The starting design was a nanobody of 119 residues, seated against the strands of the copper chaperone PCu(A)C from Alphaproteobacteria. Every structure and outcome here was predicted by computer, and none was measured.

The target: MMRWMMTLLAGLLTAVAADAHEAAGQHGGRTTDVGAYHVELVAKGETVDLFVTNAKQEPVSAGGFKGAAILVLGGKATRIPLAPAEGNRLSGTAPMALGERPKGAVQLTGPDGATANGKLH

The starting nanobody: QLQLVESGGGLVQPGGSLRLSCEASGFTYNVNEDYWYRQAPGKQRELVAFILRGSLTAYADSVKGRFTISRDNAKNTVYLQMNSLRPEDTAIYYCAKIVDYGDYTYDYWGKGTPVTVSS

Folding the sequences together gives this model.
């Protein structure tokens, strides 16, 4: 009589919280706070997208918002207007393909006409 | 007429300080963005600093910690305090404003104020 004891090693998946300065957002962009909103800036080629969430991290419709990205490109400040697109996205076009993480700021004007800024590190 | 006039430039020794002023006239106060640029002889115009509505500021790496941009809305004036000046800061300094009027955005430039940092 041989008893085989199979030891099942239950792998406990420990969720490791990756704390990063300027934690990457859901779209792989840079996040910052702008007034009462959280925003994520995503630059791909010449396209600049801004995704807006509220304090509860819920998507906020972009309708009624007005935005801008003010980026330092080649030693020059460049203002890129951002207009409402689908869902919680504002979008605009840069005059050139964007490099990695240019310094600058994001400006957002809400439906109430209030304007706030967030710094991009 | 809408005008920007820079002042406060001049000759200063290395390590010295200057304060530039950019006085605006003819503007209704809807300015979102104020800039200082500079252009050295034979070089492209480069950003020095900017200030947004709500006092958010940013600086070129070459001047960070030495220069400070500020704005006095009551006087329609933007300042650039320049400390610890170096010969490589020698340039013509320009202020610029970004102004919204309705759905349109306009930029305005001053004529420049020369700064020379030399023994």
């Amino acid at each position: 009589m041989m008893r085989w004891m199979m030891t099942l090693l239950a792998g406990l998946l420990t969720a490791v919280a990756a704390d990063a300065h300027e934690a990457a957002g859901q779209h792989g962009g840079r996040t910052t706070d702008v007034g009462a909103y959280h925003v994520e800036l995503v630059a791909k080629g010449e396209t600049v997208d801004l995704f807006v969430t509220n304090a509860k991290q819920e998507p906020v419709s972009a309708g009624g918002f007005k935005g801008a990205a003010i980026l330092v490109l080649g030693g020059k400040a460049t203002r890129i207007p951002l207009a409402p697109a689908e869902g919680n996205r504002l979008s605009g076009t840069a005059p050139m393909a964007l490099g990695e993480r240019p310094k600058g700021a994001v400006q957002l004007t809400g439906p109430d006409g209030a304007t706030a800024n967030g710094k991009l590190h | 007429q809408l005008q920007l006039v820079e002042s406060g430039g001049g000759l200063v020794q290395p390590g010295g300080s200057l304060r530039l002023s950019c006085e605006a006239s003819g503007f209704t106060y809807n300015v979102n963005e104020d800039y200082w640029y500079r252009q050295a002889p034979g070089k492209q115009r480069e950003l020095v600093a900017f200030i947004l509505r709500g006092s958010l500021t940013a600086y070129a790496d070459s001047v960070k910690g030495r220069f400070t941009i500020s704005r006095d809305n009551a006087k329609n004036t933007v300042y650039l305090q320049m400390n610890s000046l170096r010969p490589e800061d020698t340039a013509i300094y320009y202020c610029a404003k970004i102004v919204d009027y309705g759905d349109y955005t306009y930029d305005y430039w001053g004529k420049g104020t020369p700064v020379t940092v030399s023994s």

Residues are numbered sequentially along each chain, without an antibody numbering scheme. The nanobody leaned heavily on CDR2: its F50, L52 and L56 covered target I70, G104, A105 and N117 through K119, while the backbones of its R53 and T57 hydrogen-bonded to target N117 and K119. From CDR1, E33 formed a salt bridge with target R79, and Y35 rested on target A77. The framework helped too, with Y37 and L47 holding the target around G75 through A77, and D61 pairing with target K103. This design was the first template, the running best on which each variant was built.

The first variant combined N32S and R53Y, and predicted affinity decreased. Binder N32 had only grazed target Q107, while R53 had bonded through its backbone to target N117. The variant could not be placed reliably, and the effects of its two substitutions could not be separated.

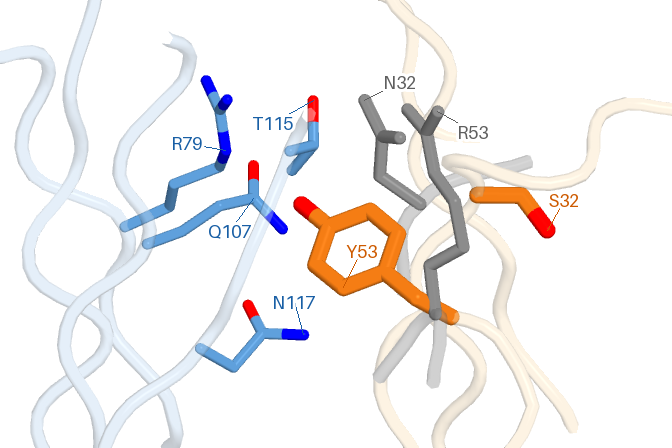
R53Y and N32S laid onto the template's pose, with old side chains in gray, new ones in orange, and target R79, Q107, T115 and N117 in blue. Throughout, dashed lines are the polar contacts of just the one model drawn; the description keeps to bonds found in a majority of the models.

R53F, on its own, was predicted to weaken binding. Phenylalanine could in principle have kept the backbone bond to target N117, yet no dependable pose emerged. Perhaps a rigid aromatic ring suited this polar spot less well than flexible arginine.

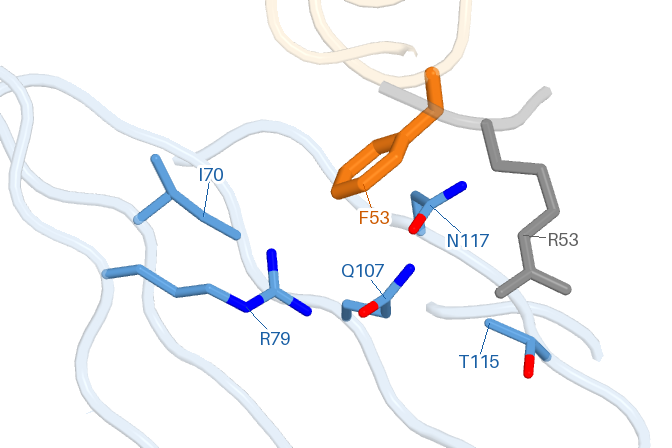
R53F, with target Q107, T115 and N117 among its surroundings.

With E33W and F50V together, computed binding went down sharply. One substitution removed the charge that had paired with target R79, and the other shrank the side chain covering target I70 and G104. Either loss could have been costly, but the variant's placement was too uncertain to say more.

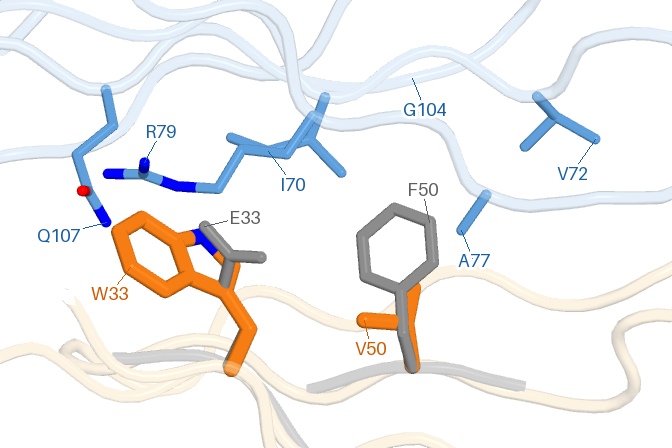
E33W and F50V laid onto the template's pose near target I70, R79 and G104.

Next came A58E in CDR2, and predicted affinity rose substantially. The alanine had made no lasting contact, whereas the glutamate lay against target K103 and formed a salt bridge with target K119. An acid reaching toward two lysines plausibly made use of positive charge that alanine could not. Elsewhere, binder E33 gained a hydrogen bond to target Q107, binder R53 settled against target T115, and the backbone of binder Y59 bonded to target K103. This variant became the template.

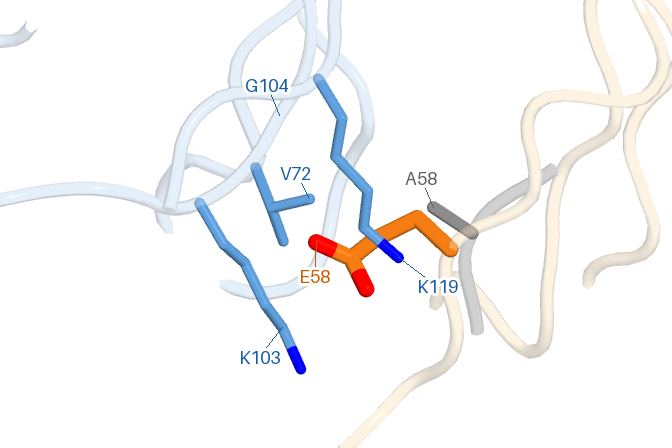
A58E alongside target V72, K103, G104 and K119.

The E33L variant was predicted to bind far worse. Leucine touched target I70 but gave up the salt bridge to target R79 and the hydrogen bond to Q107. Binder N32 picked up a bond to that glutamine, but binder Y37 lost its hold on target K76 and A77, and binder F50 came away from target I70. A greasy contact was apparently a poor exchange for the carboxylate's polar partners.

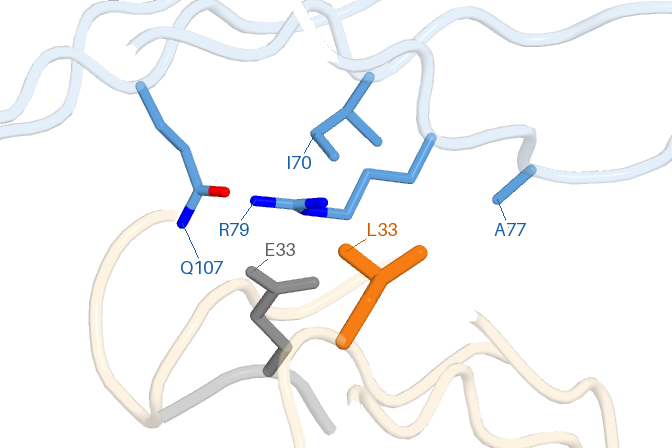
E33L with target I70, A77, R79 and Q107.

When T57I was paired with T105V, predicted affinity fell. Binder position 57 kept its backbone bond to target K119, and position 105, in CDR3, still lay against target R79. The only contact lost was the packing of binder R53 on target T115, so the contacts offered little explanation and singled out neither substitution.

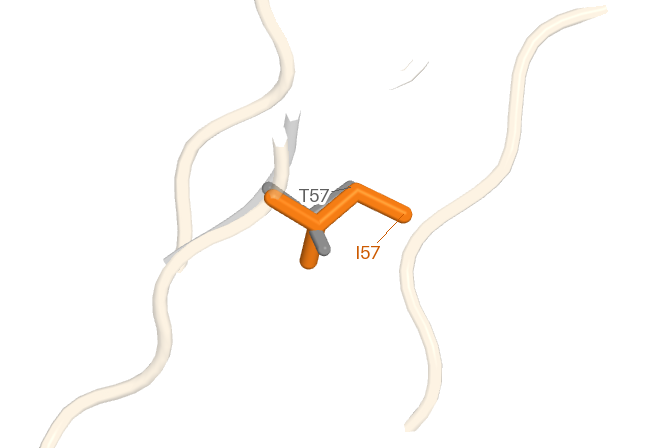
T57I, with no target residue near enough to be drawn.

D100E, in CDR3, left computed binding about the same. Both acids formed salt bridges with target K66 and R79, whose long, flexible side chains could presumably accommodate an extra methylene. The template kept its aspartate.

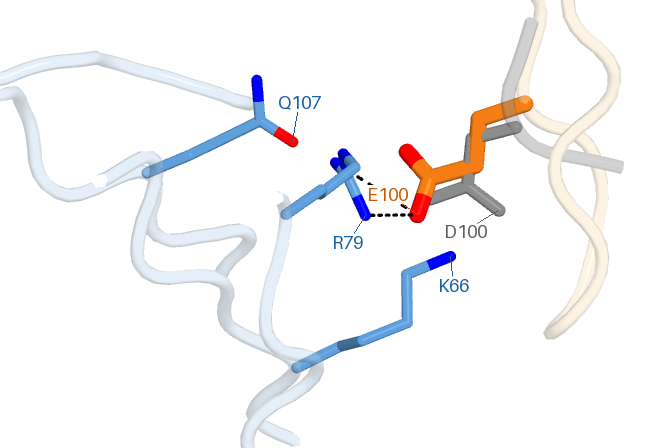
D100E beside target K66, R79 and Q107.

L56R was predicted to weaken binding greatly. The leucine had spread across target A105, N117, G118 and K119, and with arginine the nanobody found no convincing position. A likely reason was that a nonpolar contact had given way to a long, positive side chain beside a target lysine.

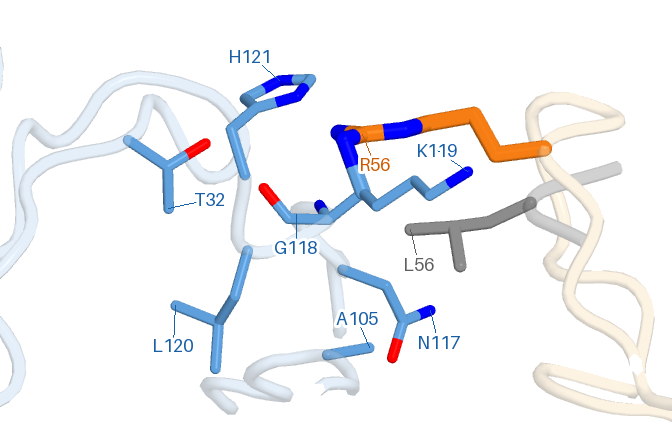
L56R near target A105 and the stretch from N117 to H121.

Combining L52Y with R53N sent predicted affinity steeply down. In the template, binder L52 had lain against target I70 and N117, while binder R53 had rested on target T115 and hydrogen-bonded to both its backbone and target N117. The variant gave no trustworthy structure, and this pair alone could not show which substitution mattered.

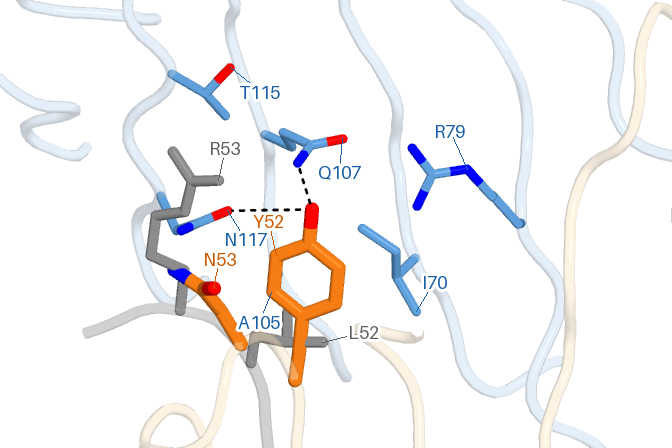
L52Y and R53N with target I70, T115 and N117.

The next variant carried R53K and L56V, and computed binding went up. Lysine preserved the hydrogen bonds to target T115 and N117, though it no longer packed against T115. Valine still covered target N117, G118 and K119 but did not reach A105. Binder F50 gained contact with target G104 and A105, and binder L47 with target K76. The smaller side chains may have let their neighbours settle closer, although neither substitution was tested alone. Both were carried into the template, joining A58E.

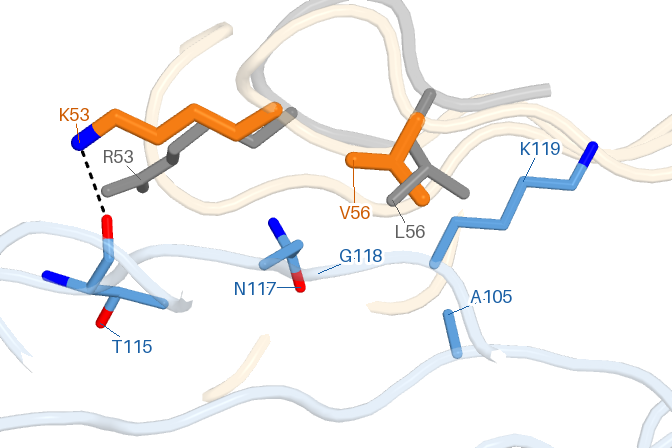
R53K and L56V alongside target A105, T115, N117, G118 and K119.

For Y35R with L52V, predicted affinity decreased by a wide margin. Locally, little seemed amiss: arginine stayed against target A77 and added a hydrogen bond to its backbone, and valine still touched target N117. However, binder Y37 lost its contacts with target K76 and A77, and the hydrogen bond to target Q107 passed from binder E33 to N32. That rearrangement, whichever substitution drove it, may have outweighed the new bond.

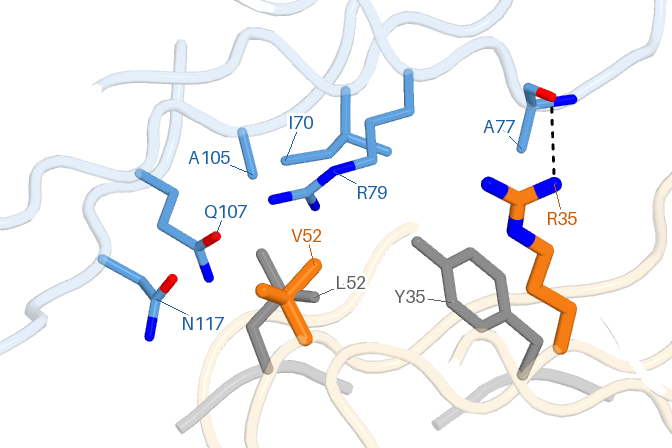
Y35R and L52V with target I70, A77, Q107 and N117.

L52Y by itself was predicted to bind much worse. The leucine had sat against target N117, and its replacement left the complex without a well-defined arrangement. Tyrosine was probably too bulky for the space, and it might have been enough to account for the earlier drop when paired with R53N.

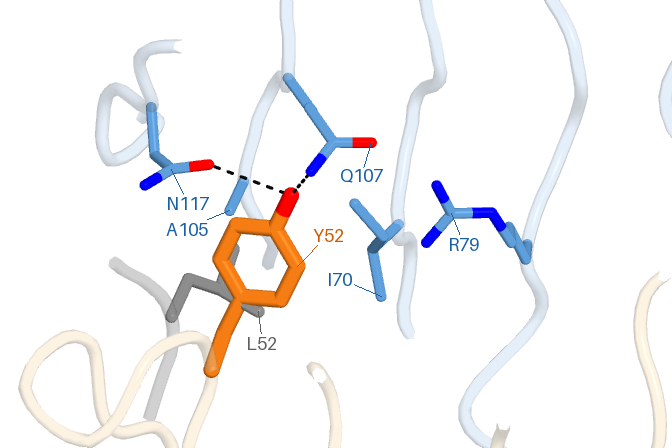
L52Y among target I70, A105, Q107 and N117.

With Y35W, computed binding went down. Tryptophan rested on target A77 as tyrosine had, but binder E33 traded its hydrogen bond to target Q107 for contact with I70, and binder F50 lost target G104 and A105. The larger ring seemed to nudge its neighbours without finding a new partner of its own.

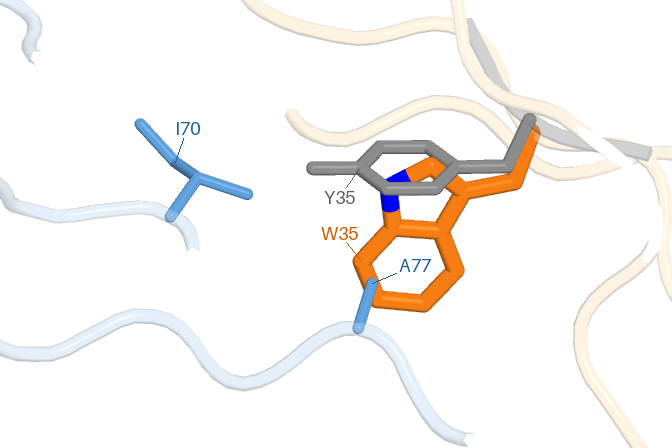
Y35W next to target I70 and A77.

L52I followed, and predicted affinity fell sharply. Isoleucine kept the contact with target N117 and even added one with I70. Yet the backbone of binder K53 lost its bond to target N117, binder E58 lost a bond it had been making to the backbone of target G104, and binder L47 left target K76. Because the two side chains are isomers, shape was the likely cause: branching next to the backbone may have altered how CDR2 lay along the target.

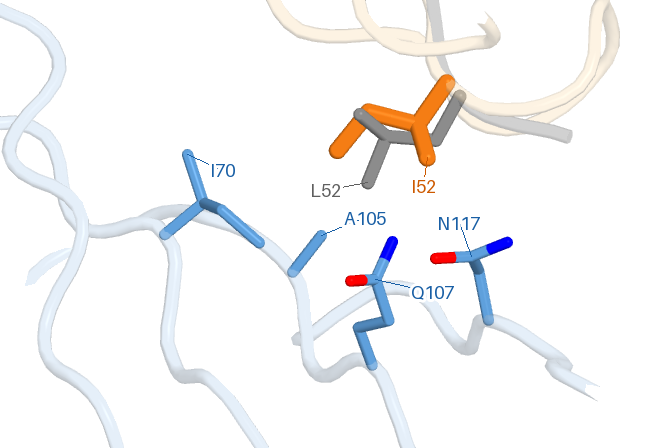
L52I with target I70, A105, Q107 and N117.

K53S made no appreciable difference to predicted affinity. Serine gave up the hydrogen bond to the backbone of target T115, but kept its own backbone bond to target N117 and added a side-chain bond to the same residue. Binder I98 also slipped off target R79. Neither length nor positive charge appeared essential at position 53, and the template retained lysine.

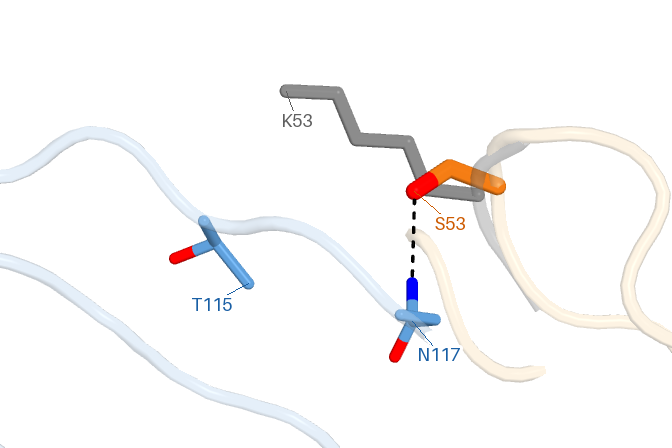
K53S beside target T115 and N117.

Together, F50D and I98E were predicted to weaken binding severely. Binder F50 had covered target I70, G104 and A105, and binder I98 had leaned on target R79. No reliable pose was found for the variant. Putting a carboxylate against that nonpolar patch would be expected to cost a great deal, though its share could not be separated from that of I98E.

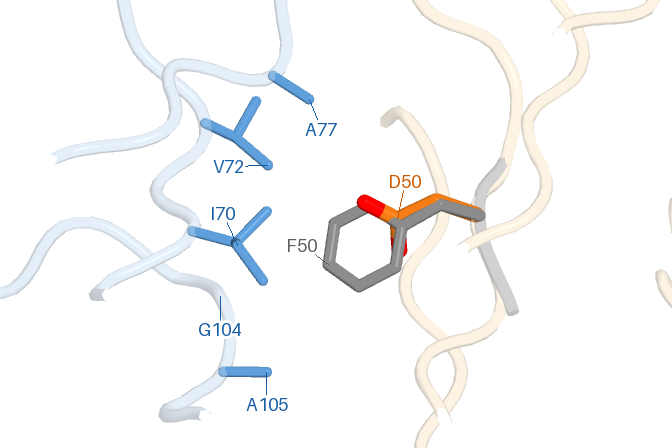
F50D laid onto the template's pose near target I70, G104 and A105.

Computed binding held roughly steady with D100I. The salt bridges to target K66 and R79 disappeared, and isoleucine packed against that arginine while binder I98 lost contact with it. The new packing may have compensated, or those bridges may have been worth little, as is common for charges exposed to water. The template stayed as it was.

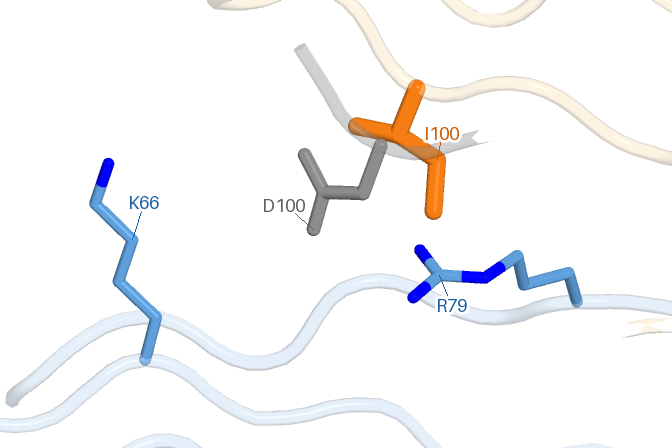
D100I with target K66 and R79.

V56E brought a large decrease in predicted affinity. Where valine had covered target N117, G118 and K119, glutamate only brushed the lysine. Binder K53 lost its bonds to target T115 and N117, binder F50 lost target G104, and binder K64 came close to the like charge of target K103. Taken with L56R, this suggested that the position needed nonpolar packing, which a charge of either sign disrupted.

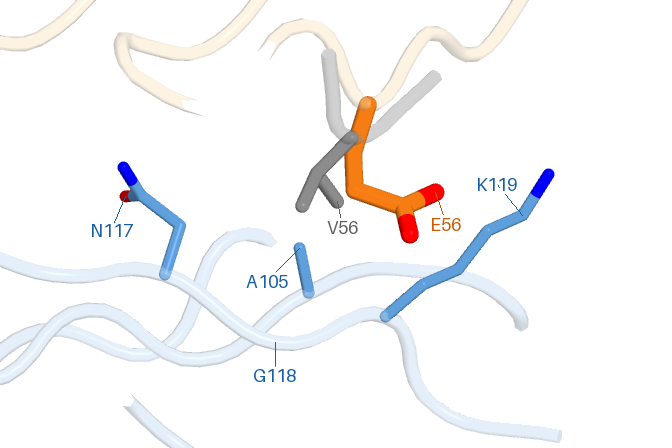
V56E near target A105, N117, G118 and K119.

The best design overall was the template carrying A58E, R53K and L56V. It was predicted to bind far better than the starting nanobody, and its interface was modelled with confidence.

Its sequence: QLQLVESGGGLVQPGGSLRLSCEASGFTYNVNEDYWYRQAPGKQRELVAFILKGSVTEYADSVKGRFTISRDNAKNTVYLQMNSLRPEDTAIYYCAKIVDYGDYTYDYWGKGTPVTVSS

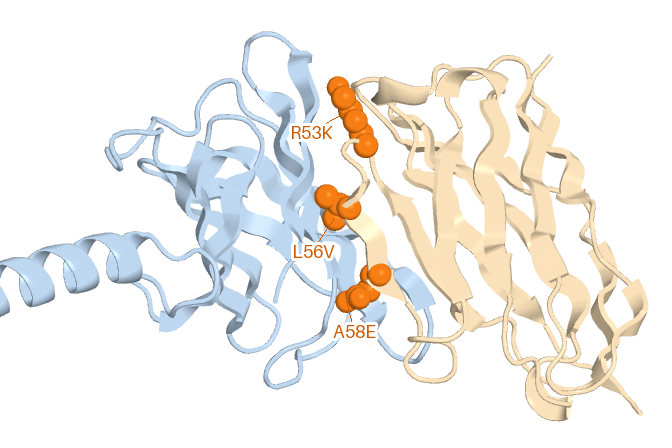
The whole final complex, with the target in pale blue, the binder in pale orange and the side chains that differ from the start as orange spheres.

So what did this target want from a binder? The predictions favored a closely fitted nonpolar centre in CDR2, flanked by well-placed acids. At the centre, that meant phenylalanine at binder position 50 over target I70, G104 and A105, leucine in particular at 52 against target N117, and a modest aliphatic residue, valine or leucine, at 56 across target N117 through K119. On the flanks, it meant glutamate at binder position 58 for target K103 and K119, the largest predicted gain, and glutamate at 33 for target R79 and Q107. Tyrosine was preferred at binder position 35, and framework Y37 and L47, though never varied, supported the interface around target G75 through A77.

The predictions allowed more freedom at binder position 53, where arginine, lysine and serine all supported the backbone bond to target N117, and at binder position 100, where either acid or isoleucine served. They disfavored a charge at binder position 56, an aromatic ring at 52 or 53, branching next to the backbone at 52, a larger ring at 35 and loss of the acid at 33. Replacing binder F50 also looked unfavorable, though it was only tried alongside other substitutions. For all the positive charge on this face of the target, the added acid that raised predicted affinity was the one that reached lysines from an idle position, with no packing to sacrifice.